The target was the Co2+/Mg2+ efflux protein ApaG from Bacteroidota.

Target sequence: MKLARQISSIQVSAKVEYLFAQSIPDQHQFVFKYTISIFNGSLEYITIWSREWTITDAVGKTLFVKGAGIVGQTPCIAPGSTHTYSSFCNFSTEWGRMRGCYWATDASGASVKIDIPAFLLHSVALLN

Starting minibinder sequence: MTEEEISKEIKKRIKELEKIVKSGDEIKLHKKGHEFIDFAGEQNSEKARKAAIYVLNLLQPLP

Every structure and outcome here came from computation, not from measurement.

## Variant 1: P61A

We begin with P61A, near the end of the binder's third helix, where Pro61 made a backbone hydrogen bond to the target's Arg51. Predicted affinity fell, so the starting design remained the parent sequence, the best so far. Ala61 had no steady partner, and binder Arg49 lost its hydrogen bond to the backbone of target Ala21. Proline's rigid ring may have helped orient this end of the chain.

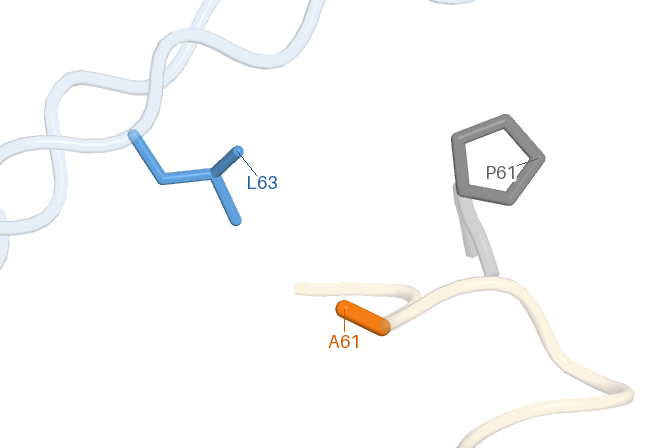
P61A near target Leu63, with the old binder laid onto the new pose (old side chain gray, new orange, target blue). Only one of the repeated predictions is pictured each time, with dashes for its possible hydrogen bonds; only those that persist from model to model count as bonds in the text.

## Variant 2: I37M

In helix 2, I37M replaced an isoleucine that lay against the target's Gln22 and Phe88 and made a backbone hydrogen bond to that glutamine. Predicted affinity hardly moved, and the parent sequence stayed. Met37 preserved those interactions, while binder Ala52 gained contact with target Gln22. The site apparently accepted either a branched or a flexible hydrophobic side chain.

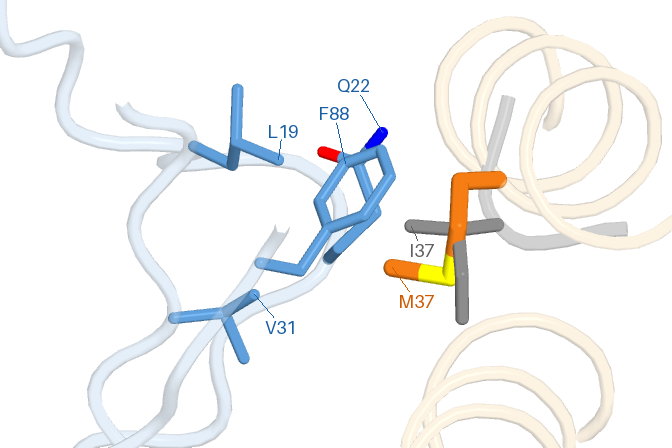
I37M with target Leu19, Gln22, Val31 and Phe88.

## Variant 3: L56M

Leu56, in the binder's helix 3, rested on the target's Val31, Phe88 and Asn90. The mutation L56M was strongly disfavored by the calculation and was dropped. The model could no longer place the binder reliably. Methionine is also hydrophobic, so its longer reach against these strands may have been the difficulty.

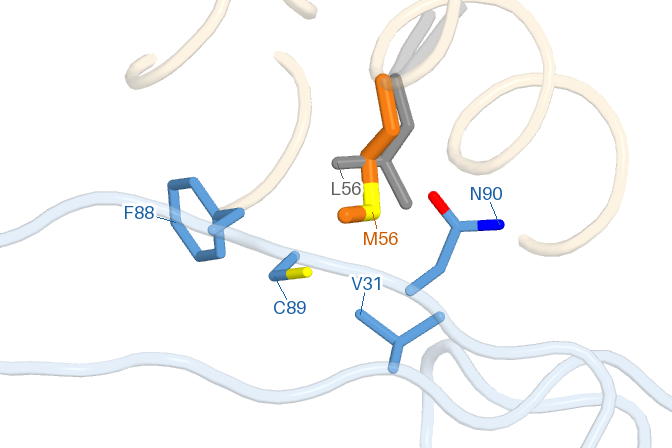
L56M with target Val31, Phe88, Cys89 and Asn90.

## Variant 4: D38S and I53L

D38S and I53L came together. Binder Asp38 grazed the target's Gln22 and Phe88, while binder Ile53 leaned on target Gln29. Predicted affinity fell sharply, and neither mutation was kept. No dependable binding geometry emerged. Losing a charge on helix 2 or moving a side-chain branch on helix 3 could each have been responsible.

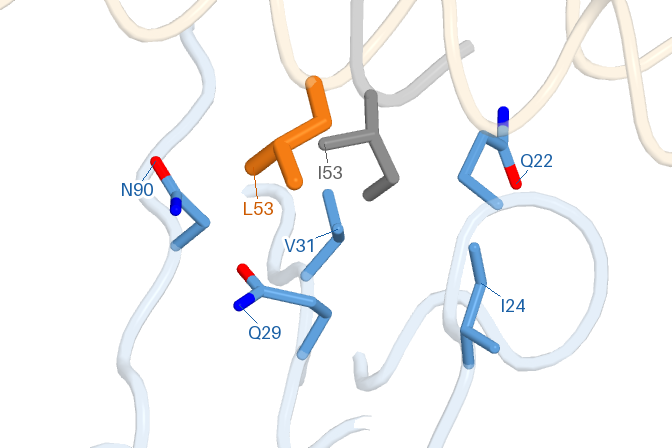
I53L with target Ile24, Gln29 and neighboring residues.

## Variant 5: L56A

L56A trimmed to a methyl group the leucine that touched the target's Val31, Phe88 and Asn90. This mutation was expected to help, and the variant became the parent sequence. Ala56 only brushed target Phe88, but helix 2 gained contacts: binder Glu26 met target Gly72 and hydrogen-bonded to its backbone, and binder His30 bonded to the backbone of target Ser86. Less bulk on one helix may have let the other settle closer.

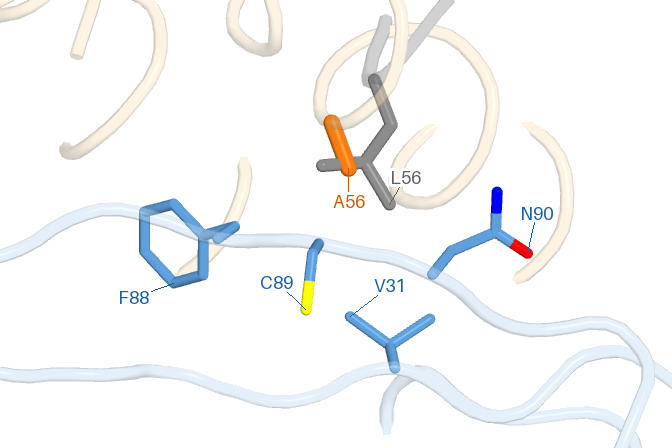
L56A with target Val31, Phe88, Cys89 and Asn90.

## Variant 6: L59T

One turn farther along helix 3, L59T replaced a leucine that sat against the target's Phe88. By the model, this variant was much less likely to bind, and it was set aside. Thr59 only skimmed target Ser87 and Phe88, and binder Pro63 lost its backbone hydrogen bond to target Trp53 and its packing against Ser87. Threonine, shorter, more polar and less suited to helices, may have unsettled the binder's tail.

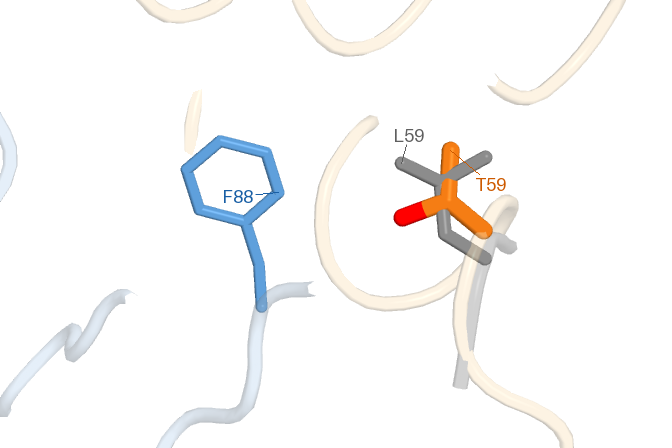
L59T beside target Phe88.

## Variant 7: H30L

H30L removed a helix 2 histidine that touched the target's Val71 and hydrogen-bonded to its Ser87 and the backbone of its Ser86. The calculation had no real preference, so the parent sequence stood. Leu30 lay against target Val71 and Ser87, and binder Glu26 also reached Val71. Meanwhile, binder Ile27 left target Gly72, and binder Asn57 lost its hydrogen bond to target Asn90. New packing seemingly offset the losses.

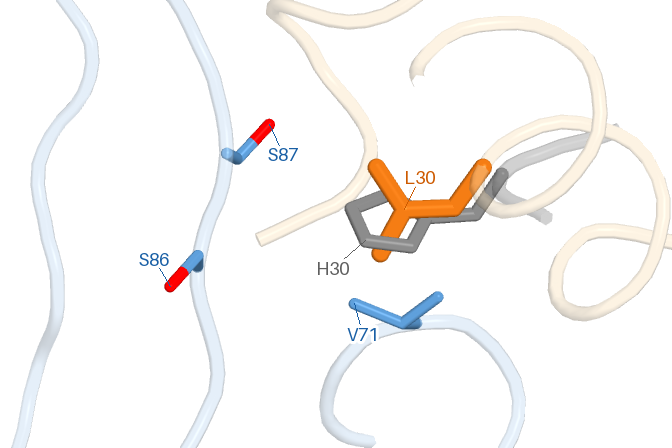
H30L with target Val71, Ser86 and Ser87.

## Variant 8: P63L

P63L changed the binder's terminal residue, which contacted the target's Tyr85 and Ser87 and made a backbone hydrogen bond to its Trp53. Predicted affinity stayed about level, and proline was retained. Leu63 instead met target Tyr34, Val65 and Cys89, with a backbone bond to Arg51. Elsewhere, the binder's Glu46, Ile53 and Leu59 lost interactions with target Gln27, Ile24 and Phe88, respectively. The tail appeared to have an alternative seat, with gains and losses in balance.

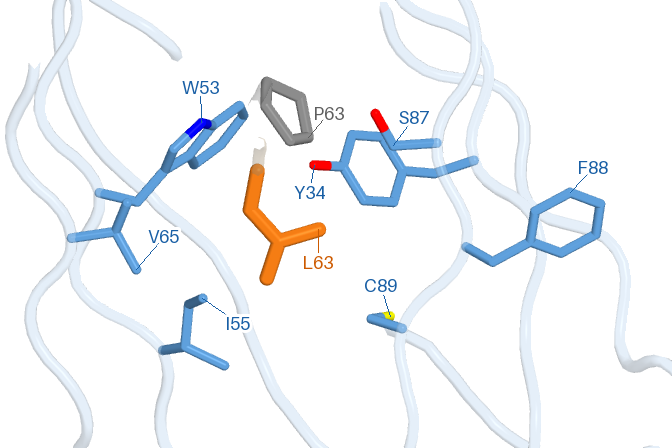
P63L among target residues including Tyr34, Trp53, Val65 and Cys89.

## Variant 9: I37M and N57K

I37M returned, now with N57K. Binder Ile37 contacted the target's Gln22 and Phe88, and binder Asn57, in helix 3, hydrogen-bonded to target Asn90. The calculation favored the pair, and both entered the parent sequence. Met37 kept isoleucine's interactions, whereas Lys57 only grazed target Gln29 and Asn90, so the contacts did not explain the gain. I37M had been neutral alone, but in a different parent sequence, which left the credit unresolved.

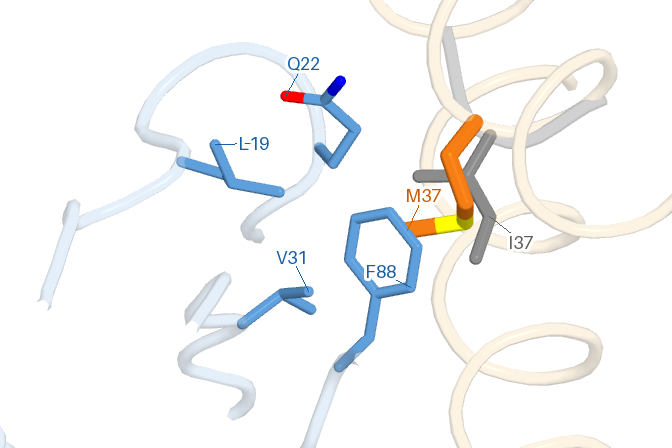
I37M with target Leu19, Gln22, Val31 and Phe88.

## Variant 10: H30N, A56L, Q60K and P63R

This variant combined H30N, A56L, Q60K and P63R. Binder His30 touched target Val71 and bonded to the backbone of target Ser86, while binder Ala56 scarcely reached target Val31, Phe88 and Asn90. Binder Gln60 rested on target Leu63. Binder Pro63 lay against the target's Tyr34, Tyr85 and Ser87, with backbone hydrogen bonds to its Trp53 and Tyr85.

Predicted affinity rose, and all four mutations were carried forward. Asn30 still touched target Val71, the restored Leu56 regained its original packing, and Lys60 had no steady partner. Arg63 met target Cys89 and made a backbone hydrogen bond to target Arg51, while binder Leu62 gained one to target Ser87. The binder's His34, Glu46 and Arg49 lost hydrogen bonds. Perhaps a rearranged tail suited the return of leucine at 56, although no single mutation could be credited.

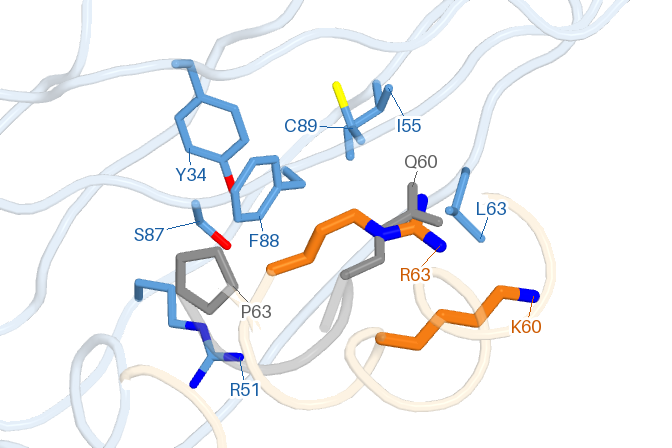
P63R and Q60K with target residues including Arg51, Leu63, Ser87 and Cys89.

## Variant 11: R49Y

R49Y put an aromatic ring into helix 3, where arginine stretched across the target's Ala21, Gln22 and Ile24. Predicted affinity fell steeply, and arginine stayed. Of those partners, Tyr49 held only Ala21, although binder Leu59 gained packing against target Phe88. A rigid ring probably could not follow this surface as arginine's long, flexible chain had.

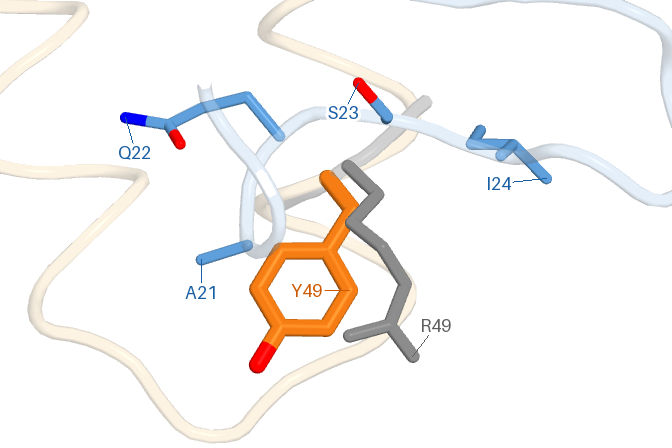
R49Y with target Ala21, Gln22, Ser23 and Ile24.

## Variant 12: R63N

Back at the tail, R63N replaced the arginine that touched the target's Cys89 and made a backbone hydrogen bond to its Arg51. The mutation was expected to hurt and was not kept. Asn63 lay against target Arg51 and Val71 and formed hydrogen bonds to Trp53, Tyr85 and Val71. Binder Leu62 exchanged target Val71 for Ile55, Val65 and a backbone bond to Arg51. Despite its new contacts, the shifted tail apparently fitted less well.

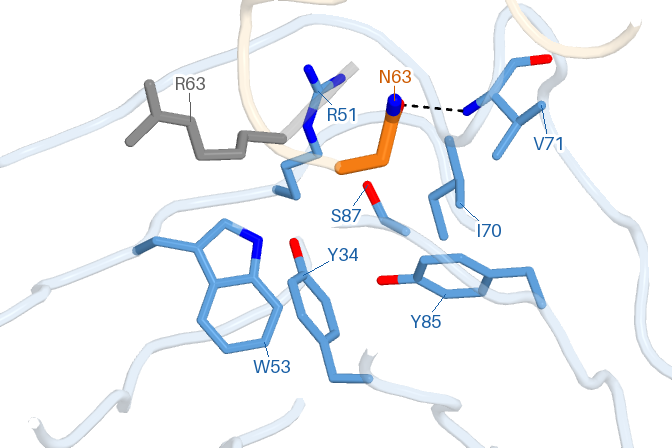
R63N with target residues including Arg51, Trp53, Val71 and Tyr85.

## Variant 13: A52L

A52L enlarged a helix 3 alanine that sat against the target's Gln22. The model rated this variant less likely to bind, leaving the parent sequence unchanged. Leu52 still touched that glutamine, but binder Glu26 lost its packing with target Gly72, as did binder Leu56 with target Phe88. The added bulk may have acted as a wedge.

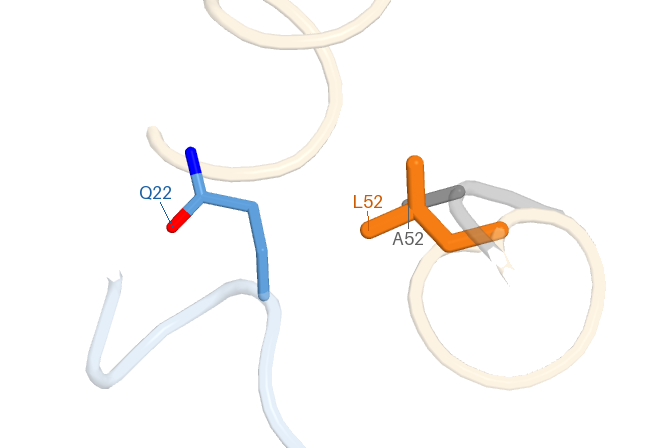
A52L beside target Gln22.

## Variant 14: I27S, G41N, R49V and L62Y

I27S, G41N, R49V and L62Y spanned both contacting helices. Binder Ile27 rested on the target's Gly72 and Gln73. Binder Gly41 grazed target Ala21 and Gln22, which binder Arg49 covered along with target Ile24. Binder Leu62 touched target Val71 and made a backbone bond to target Ser87. The calculation heavily disfavored the set, and it was discarded. With no trustworthy placement, the cause was uncertain, though shortening the side chains at 27 and 49 plausibly weakened two separate patches.

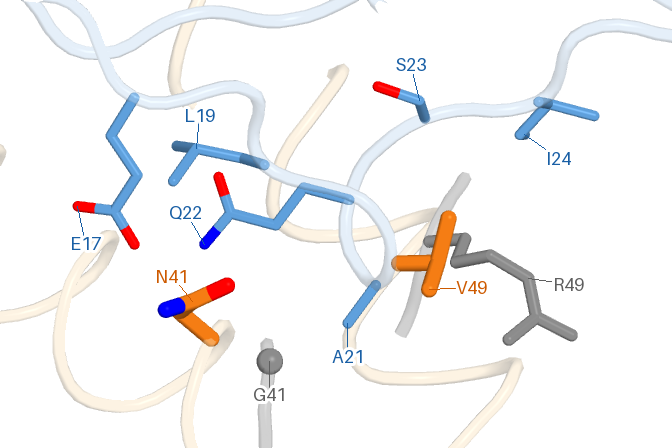
R49V and G41N with target residues including Ala21, Gln22 and Ile24.

## Variant 15: A40K

A40K changed a helix 2 alanine that made only glancing contact with the target's Gln22. It was expected to hurt badly, and alanine was retained. The model found no convincing arrangement for the complex. Light contact need not mean spare room, and a long, charged side chain may have crowded the interface or the binder's own helices.

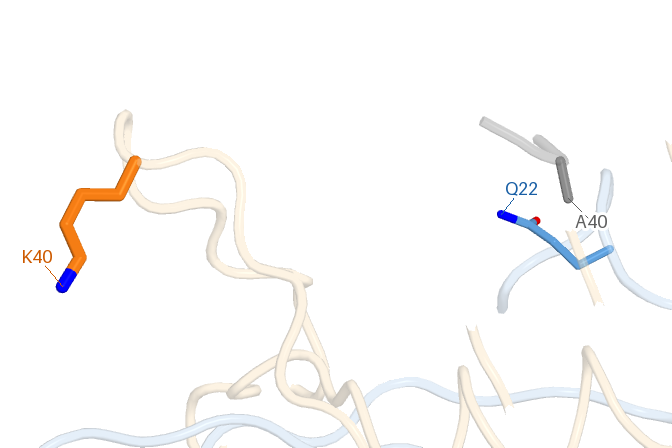
A40K near target Gln22, with the variant laid onto the earlier design's pose.

## Variant 16: E46L, R49Y, K50Q and L56K

E46L, R49Y, K50Q and L56K all lay in helix 3. Binder Glu46 and Lys50 brushed target Gln27, with Lys50 also near target Ile24. Binder Arg49 covered target Ala21, Gln22 and Ile24, and binder Leu56 covered target Val31, Phe88 and Asn90. Predicted affinity plunged, and none was kept. The binder's position was too uncertain to read contacts. R49Y had already been costly alone, and a lysine charge beside hydrophobic residues may have added to the damage.

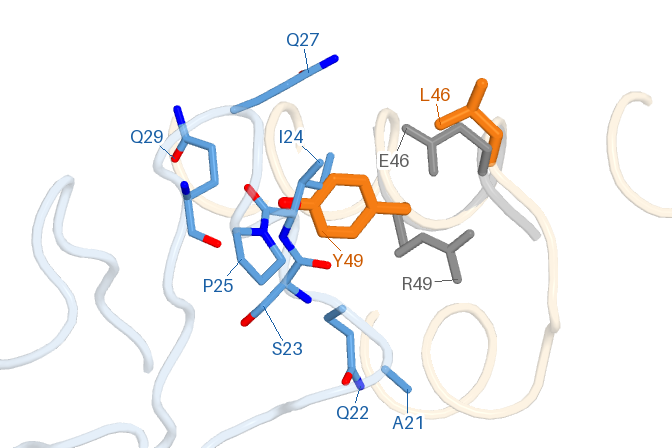
R49Y and E46L near target Ala21, Gln22, Ile24 and Gln27, overlaid on the earlier design's pose.

## Variant 17: A40N and K50M

A40N and K50M altered two lightly engaged binder residues, Ala40 near the target's Gln22 and Lys50 near its Ile24 and Gln27. Binding became far less likely by the model, and the parent sequence held. No reliable complex was obtained. As with A40K, crowding at position 40 was plausible, but the lost charge at 50 could also have mattered.

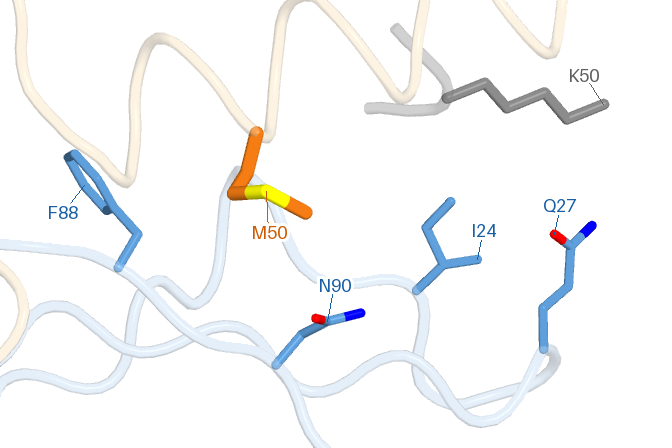
K50M with target Ile24, Gln27, Phe88 and Asn90, overlaid on the earlier design's pose.

## Variant 18: R49K and A52Y

R49K and A52Y changed neighboring turns of helix 3. Both original residues touched the target's Gln22, and the arginine also reached its Ala21 and Ile24. The pair was strongly disfavored by the calculation and went no further. New contacts could not be assigned with confidence. Lysine preserved the charge but not arginine's flat guanidinium group, and tyrosine added bulk where leucine had already been disfavored, so either might have contributed.

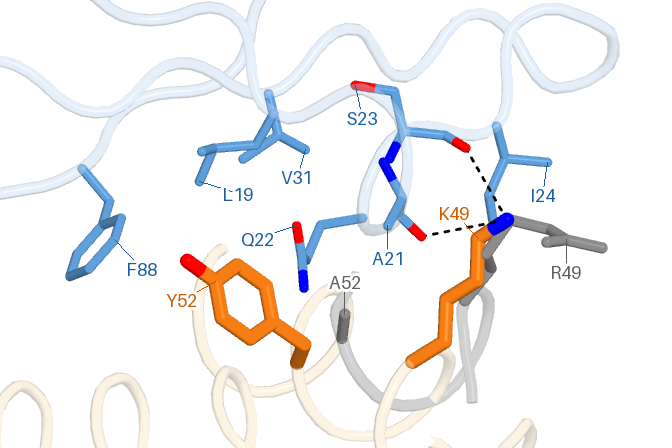
R49K and A52Y with target residues including Ala21, Gln22, Ile24 and Phe88.

## Variant 19: I27R, A40I, R49I and L59I

Here the mutations were I27R, A40I, R49I and L59I. Binder Ile27 lay on target Gly72 and Gln73, and binder Arg49 on target Ala21, Gln22 and Ile24. The binder's Ala40 and Leu59 just reached target Gln22 and Phe88, respectively. Predicted affinity fell a long way, and the variant was rejected. The model settled on no credible binding mode. Bulk at 40 and the loss of arginine at 49 were plausible causes, though neither was isolated here.

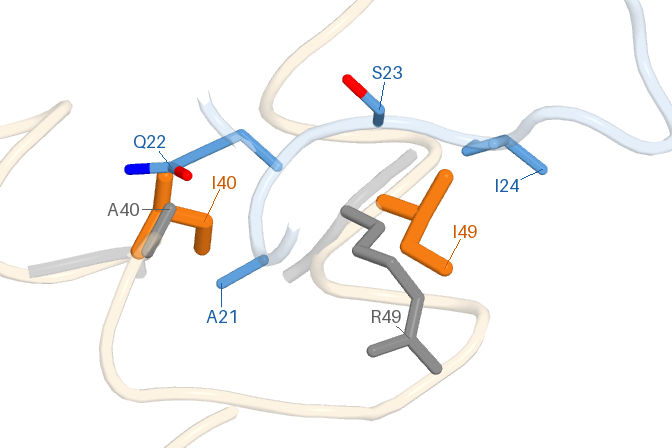
R49I and A40I with target Ala21 through Ile24, overlaid on the earlier design's pose.

## What the predictions favored

The best design was variant 10, with predicted affinity far above that of the start. It carried H30N, I37M, N57K, Q60K and P63R, with position 56 back at leucine.

Final sequence: MTEEEISKEIKKRIKELEKIVKSGDEIKLNKKGHEFMDFAGEQNSEKARKAAIYVLKLLKPLR

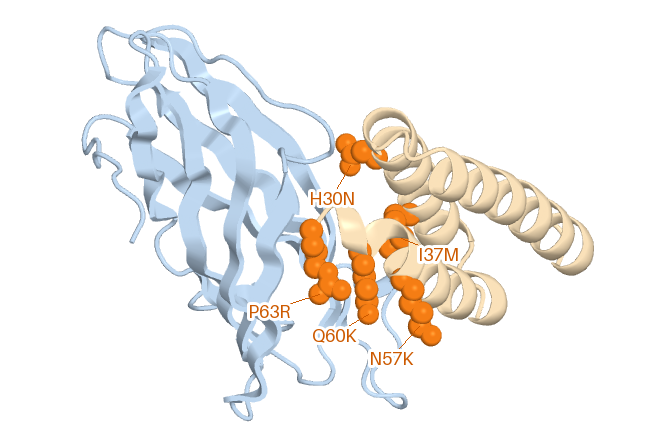
The final complex, with the target pale blue, the binder pale orange and side chains that differ from the start as orange spheres.

The predictions favored two helices laid across the target's strands around Phe88, which the binder's His34, Met37 and Leu56 all touched. Position 37 accepted hydrophobic isoleucine or methionine. Position 56 suited alanine or leucine depending on the surrounding sequence, but methionine was disfavored, as was threonine in place of nearby Leu59.

Around the target's Gln22, the model preferred a long arginine at binder position 49 and small alanines at 40 and 52, with binder Ile53 against target Gln29. Every variant that replaced that arginine or enlarged either alanine lost predicted affinity. The target's loop from Val71 to Gln73 was met by the binder's Glu26, Ile27 and position 30, which tolerated polar or hydrophobic side chains.

At the tail, the calculation favored backbone hydrogen bonds from the binder's Pro61, Leu62 and Arg63 to the target's Arg51 and Ser87, preferring proline to alanine at 61 and arginine to asparagine at 63. Above all, the predictions favored keeping the binder's Arg49 and Leu59, avoiding longer side chains at 56, and adding no bulk at 40 or 52.